Editing a nanobody against a Fructilactobacillus DNA packaging protein

Target, DNA packaging protein from Fructilactobacillus: MLLLNTDEDLNSLKDTLRILTDEDDSILRNYLNTAEVSLQTAVGKDFNGFYSNDDVKTLYRTACYALAGTLYTYRVSVTDSAQYPVNSTYDSIVGALRGMYLQAESEAENG

Starting nanobody (both chains numbered sequentially): QVQLQESGGGLVQAGGSLRLSCAASGRTSSINAVAWFRQTPGKEREFVAAIILSNDTALYADSVKGRLTISRGNAKNTVSLQMNVLKPDDTAVYYCAAIRLTSSYLTFYWGQGTQVTVSS

A model of the two together, with the target as the first chain:
Amino acid sequence: MLLLNTDEDLNSLKDTLRILTDEDDSILRNYLNTAEVSLQTAVGKDFNGFYSNDDVKTLYRTACYALAGTLYTYRVSVTDSAQYPVNSTYDSIVGALRGMYLQAESEAENG
Amino acid sequence: QVQLQESGGGLVQAGGSLRLSCAASGRTSSINAVAWFRQTPGKEREFVAAIILSNDTALYADSVKGRLTISRGNAKNTVSLQMNVLKPDDTAVYYCAAIRLTSSYLTFYWGQGTQVTVSS
Repeated sequence: MLLLNTDEDLNSLKDTLRILTDEDDSILRNYLNTAEVSLQTAVGKDFNGFYSNDDVKTLYRTACYALAGTLYTYRVSVTDSAQYPVNSTYDSIVGALRGMYLQAESEAENG
Repeated sequence: QVQLQESGGGLVQAGGSLRLSCAASGRTSSINAVAWFRQTPGKEREFVAAIILSNDTALYADSVKGRLTISRGNAKNTVSLQMNVLKPDDTAVYYCAAIRLTSSYLTFYWGQGTQVTVSS
């Protein structure tokens, strides 16, 4: 399930990017959706409210906004493929989320 | 290094259904997710749906939730998009994209697109 589909998330992304207009709202929504696909691919699907935990949710938002911002900044490609650099902060957040996810899976199996 | 081919587009009446297919070839083991995007003239590509290949998790844009279903196709290395209760607003070129994520890059491989036209 996509977790950042609210107007609040769109506005927070716009604030992060210092965007003051509504002209790019549909494009920004598109990149936020794409960022969530990438994040859940790297970490895992939601289960037992994993992404609703406050610490997890904060990291998830931060990573998704960062990736969506990268996609927005570099949004034009003229080739058969498009490649977007992923910064070390995003990678570190993904690593932290993966560790928390494995812990939560282990607790669910043993619980 | 990954090639994608879409099929299944066409002309359909409002309320009708279509099934799109995306066939992948080449180095498909490196692909983490497959997504569908759509594009109308003069606009950027819009996310529609994605499937995460490691666990078959499906993700949908709100505009299509409940009407579209993404799943693995019957043939090896295929992904299907079942589209029900189609509306004129669904008229677009539909692209499949293969998504590869590494620690350094997010990479998209795009297909050529298939036209879906929904008449009233």

Every structure and effect reported here came from computational prediction, not measurement.

My read on I52→Y, in CDR2, was a large loss in predicted affinity. The isoleucine had rested against Q40 and T41 on a target helix. The mutant could not be placed reliably on the target, so a poor fit for the rigid ring was only an inference.

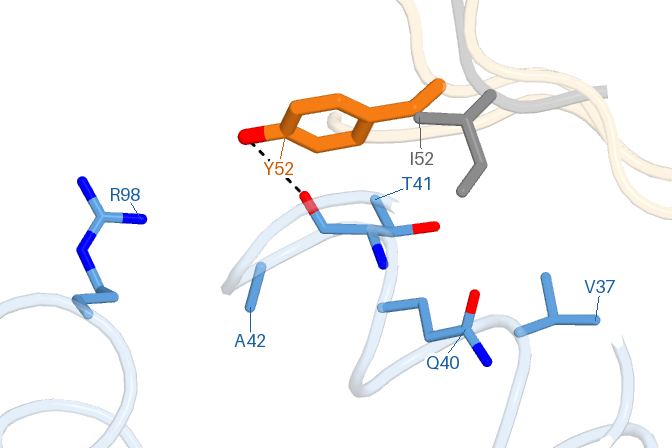
I52→Y, with the old side chain gray, the new one orange, and target residues including V37, Q40 and T41 blue. Only one of the repeated predictions is pictured each time, with dashes for its possible hydrogen bonds; the text counts only contacts that most of the models share.

The L106→I mutant, in CDR3, was predicted to leave the nanobody better able to bind. Isoleucine kept the contact with target L67 and the backbone hydrogen bond to target Y84, and added target V86. Branching nearer the backbone may have suited this hydrophobic patch. Binder F37 also met target N30. This became the working design.

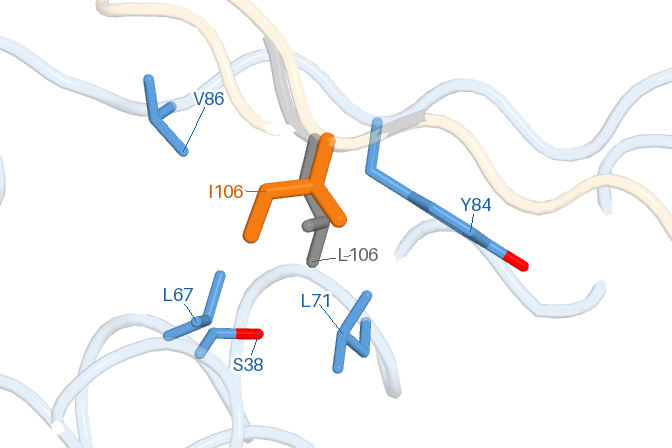
L106→I among target L67, L71, Y84 and V86.

Carrying Y105→W in CDR3, the binder was expected to attach about as firmly as before. The larger ring kept tyrosine's contacts with target Q83 and P85 and also reached Y84, while binder F37 left target N30. Extra aromatic surface brought no evident benefit, and Y105 stayed.

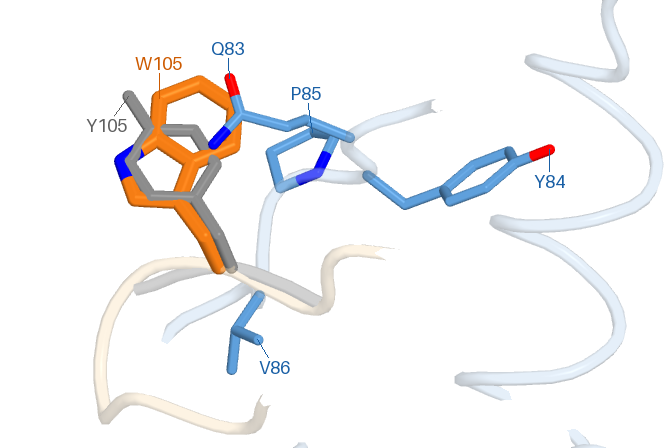
Y105→W beside target Q83, Y84 and P85.

With T107→N + F108→S in CDR3, modelled binding was far weaker than for the working design. Asparagine preserved the contact and hydrogen bond with target Q83, and binder N32 gained contact with target T41. Serine kept the backbone bond to target A82 but lost the ring's contacts with target T34 and Y84. That loss seemed the likelier cause, though the edits were not separated.

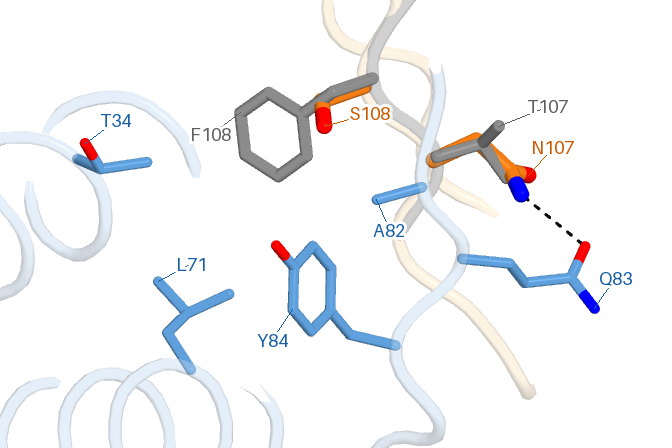
T107→N + F108→S near target T34, A82, Q83 and Y84.

I read F108→V alone as a loss in predicted affinity. Valine held the backbone bond to target A82 and still touched Y84, but no longer reached T34. Phenylalanine apparently bridged the target's strand and helix in a way the smaller side chains could not.

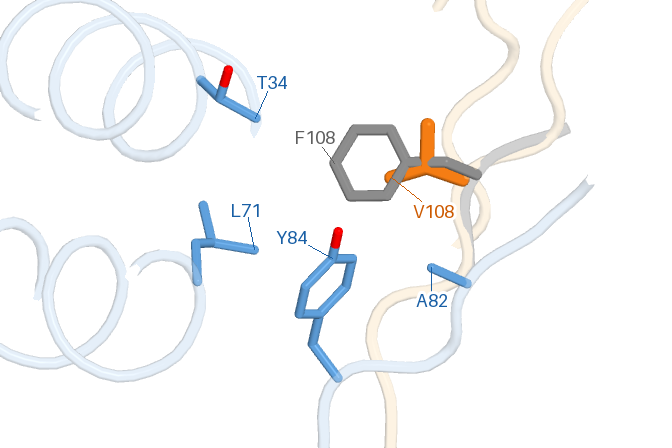
F108→V with target T34, L71, A82 and Y84.

The N32→S + L59→F + L101→P mutant was predicted to be far less able to bind. Position 32 in CDR1 still grazed target T41, and position 59 in CDR2 still met target M1, L2, V37 and Q40. In CDR3, proline gave up leucine's hold on target S38 and T41 and may have constrained the loop, making it my main suspect. Binder F37 also lost target N30, and new contacts from binder Y105 and F108 to target Y84 and L71, respectively, did not compensate.

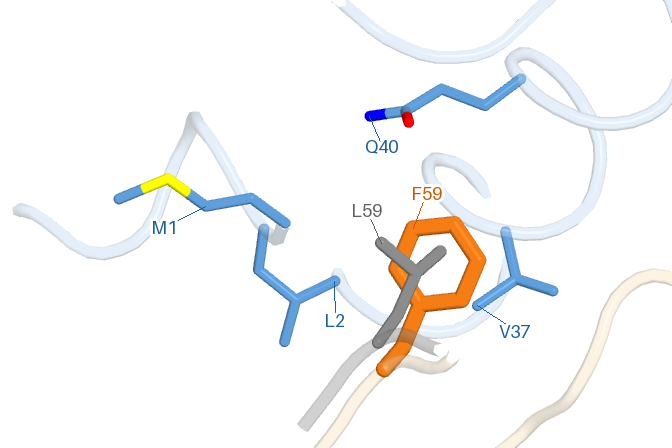
L59→F against target M1, L2, V37 and Q40.

Carrying I52→R + A58→T + I99→L, the binder was expected to attach far less firmly. Beforehand, I52 had lain against target Q40 and T41, while A58 in CDR2 and I99 in CDR3 only brushed target M1 and V37, respectively. No dependable complex emerged, so contacts could not assign the blame.

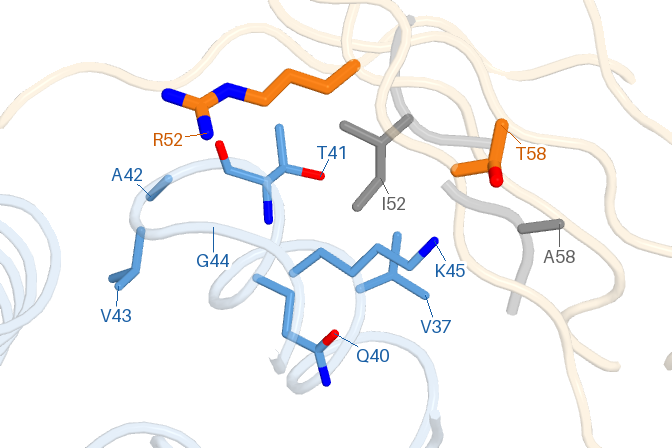
I52→R + A58→T near target V37 and Q40 through K45.

With N32→L in place, computed binding was far weaker than for the working design. Leucine settled against target T41, which asparagine had hardly reached, so the contacts did not explain the loss. A hydrophobic side chain may have suited this part of CDR1 less than a polar one.

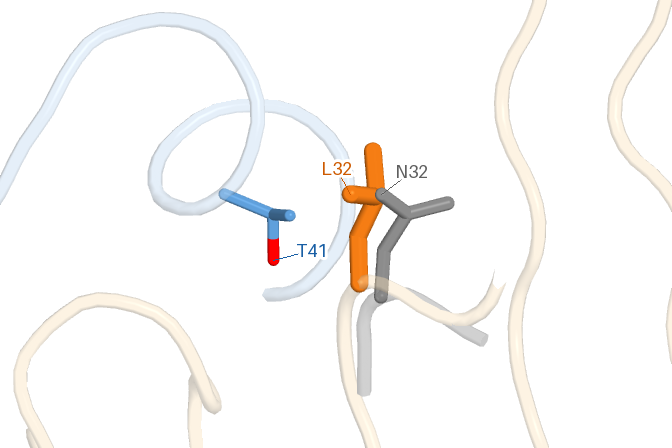
N32→L beside target T41.

My read on S104→Q + Y105→H, in CDR3, was no real difference in predicted affinity. Position 104 kept its bond to target V86, which ran between backbones and needed no particular side chain. Histidine retained target Q83 but lost P85, and binder F37 and F47 lost target N30 and L2, respectively. These contacts seemed dispensable here. Neither edit was kept.

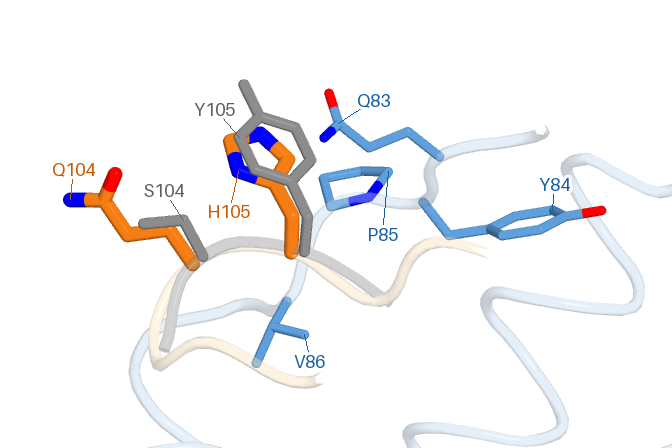
S104→Q + Y105→H along target Q83 through V86.

The N32→D + T57→S + I99→L mutant was predicted to be better able to bind. Aspartate still only skimmed target T41, serine in CDR2 kept the contact with target K45, and leucine lightly touched target V37 and S38. Binder T107 lost its close packing against target Q83. These small shifts did not explain the gain or single out an edit. All three entered the working design.

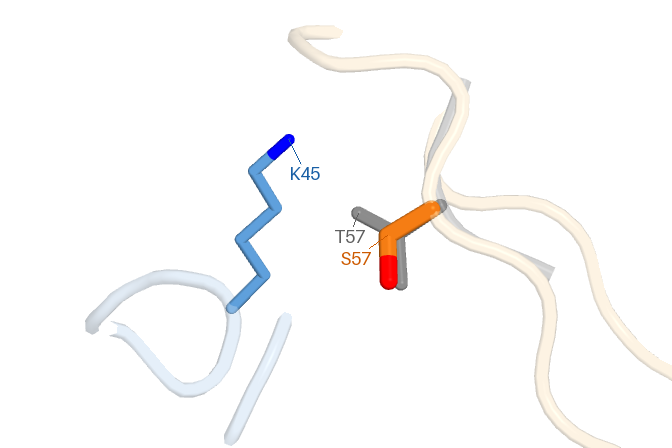
T57→S beside target K45.

Carrying S104→T, the binder was expected to attach with about equal firmness. The backbone bond to target V86 persisted, as it had with glutamine, again suggesting that the main chain did the work here. S104 stayed.

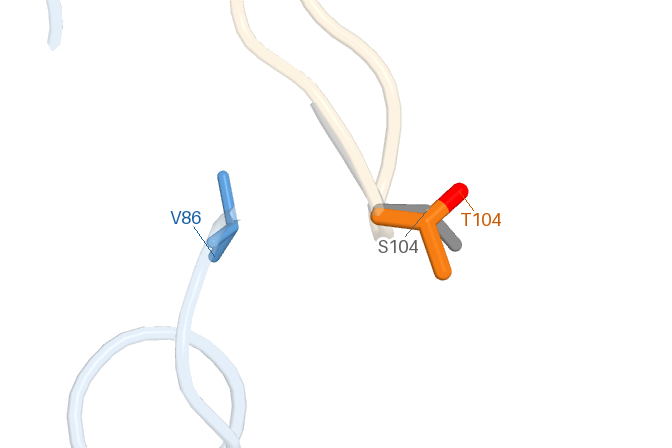
S104→T beside target V86.

With I52→R + N55→D in CDR2, modelled binding was stronger than for the working design. Arginine stayed against target T41 and hydrogen-bonded to the backbone of Q40 and T41. Its long, positive side chain plausibly suited the exposed carbonyls near the helix end. Position 55 drew back from target K45, binder A33 gained target T41, and binder L59 lost target L2. Both edits were carried forward. Arginine had fared badly alongside A58→T and without D32, D55 and S57, so any benefit from it appeared to depend on context.

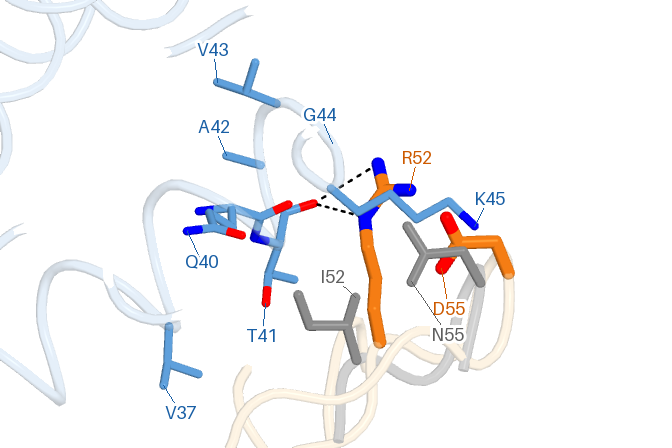
I52→R + N55→D around target Q40, T41 and K45.

I read R52→W + I106→M as a large loss in predicted affinity. The edits replaced both the arginine bonded to the target's helix backbone and the isoleucine nestled among target L67, V86 and Y90. The mutant's placement was too uncertain to interpret. The result echoed tyrosine at 52, but methionine could also have contributed.

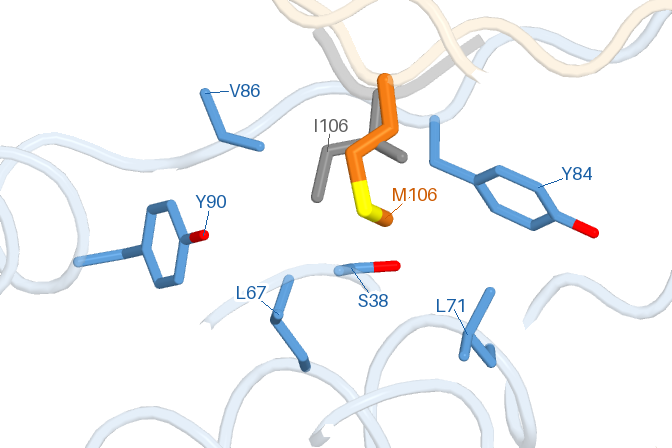
I106→M among target L67, Y84, V86 and Y90.

The S57→K + T102→D + Y105→L mutant was predicted to be far less able to bind. S57 had touched target K45, T102 in CDR3 had grazed target V86, and Y105 had covered target Q83 and P85. Repulsion between the new lysine and target K45 was plausible, but there was no trustworthy arrangement in which to check it.

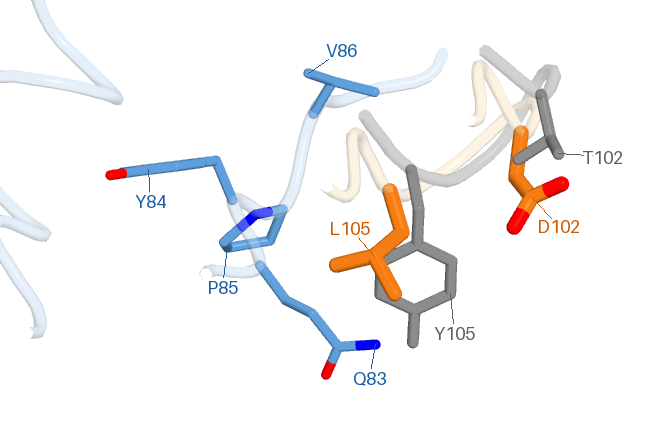
T102→D + Y105→L near target Q83, P85 and V86.

Carrying L101→R + Y105→L, the binder was expected to attach far less firmly. L101 had fitted against target S38, T41 and A42. Arginine kept the latter two contacts and hydrogen-bonded to T41 and the S38 backbone, while leucine at 105 lost target P85. Binder R52 traded its bond to target Q40 for one to the V43 backbone, and binder F37 gained target T34, but binder F47 and A50 lost target N33 and V37, respectively. The new bonds may have come at the cost of the fit along the helix, though neither edit was tested alone.

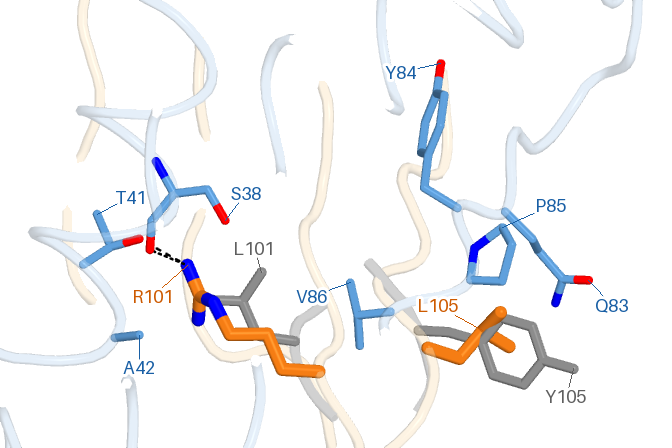
L101→R + Y105→L with target S38, T41, A42, Q83 and P85.

With R52→K + D55→S + Y105→I in place, computed binding was far weaker than for the working design. Lysine kept the charge but lacked the guanidinium group suited to bonding with target Q40 and T41. Serine removed a negative charge near target K45, and isoleucine removed the ring over target Q83 and P85. The binding geometry was unresolved, leaving all three as possible causes.

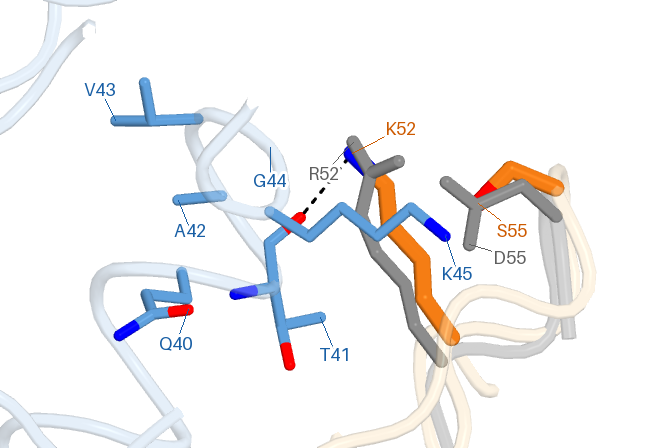
R52→K + D55→S near target Q40, T41 and K45.

My read on D32→P + R52→H was a large loss in predicted affinity. Histidine touched target Q40 and T41 and hydrogen-bonded to T41, but arginine's bonds to the backbone were gone. Proline pressed against target T41, much as leucine had at 32. Target L2 switched from binder F47 to L59, binder L101 lost target S38, and binder W110 lost its backbone bond to target D80. Either edit could have caused this wider shift.

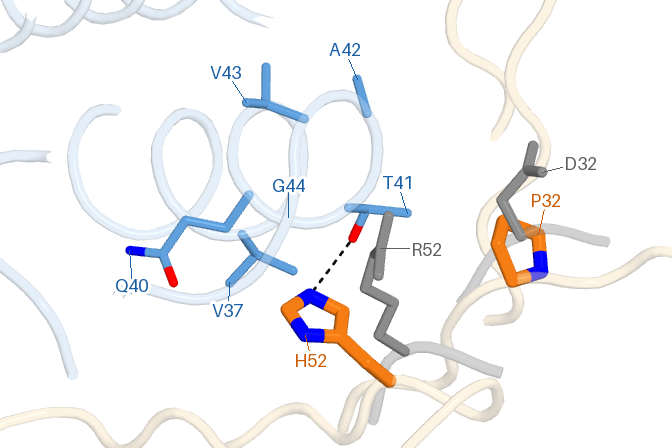
D32→P + R52→H near target V37, Q40 and T41.

The best design carried N32→D + I52→R + N55→D + T57→S + I99→L + L106→I. It was predicted to bind far better than the starting nanobody, with a confidently modelled interface.

Final sequence: QVQLQESGGGLVQAGGSLRLSCAASGRTSSIDAVAWFRQTPGKEREFVAAIRLSDDSALYADSVKGRLTISRGNAKNTVSLQMNVLKPDDTAVYYCAALRLTSSYITFYWGQGTQVTVSS

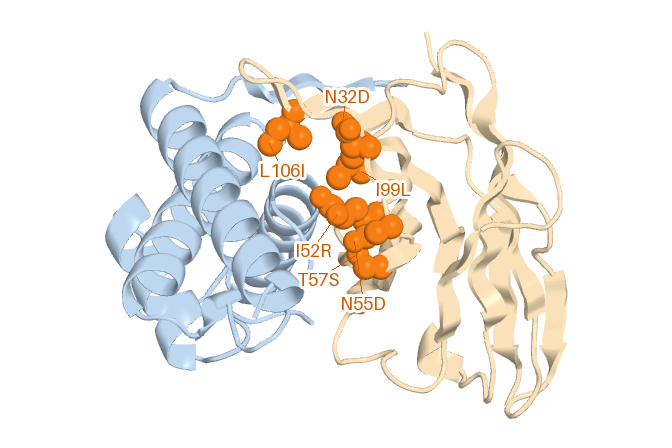
The final complex, with the target pale blue, the binder pale orange, and side chains that differ from the start as orange spheres.

The predictions favored a binder that paired backbone to backbone with the target's D80 to V86 stretch, through binder positions 104, 106, 108 and 110. Branched, hydrophobic isoleucine suited 106, and phenylalanine at 108 spanned target T34 and Y84. Position 104 accepted other polar residues, and 105 accepted other aromatic rings. Aliphatic residues at 105 appeared only in combinations that fared badly.

Along the target helix, where binder F47, A50 and L59 met target V37, the predictions favored leucine at 101 and, together with D55, an arginine at 52 reaching the target backbone. Polar aspartate at 32 was favored as part of a set with S57 and L99. The clearest things to avoid were a smaller side chain at 108, leucine at 32 and tyrosine at 52. Combined edits also cautioned against tryptophan, histidine or lysine at 52, and proline or arginine at 101.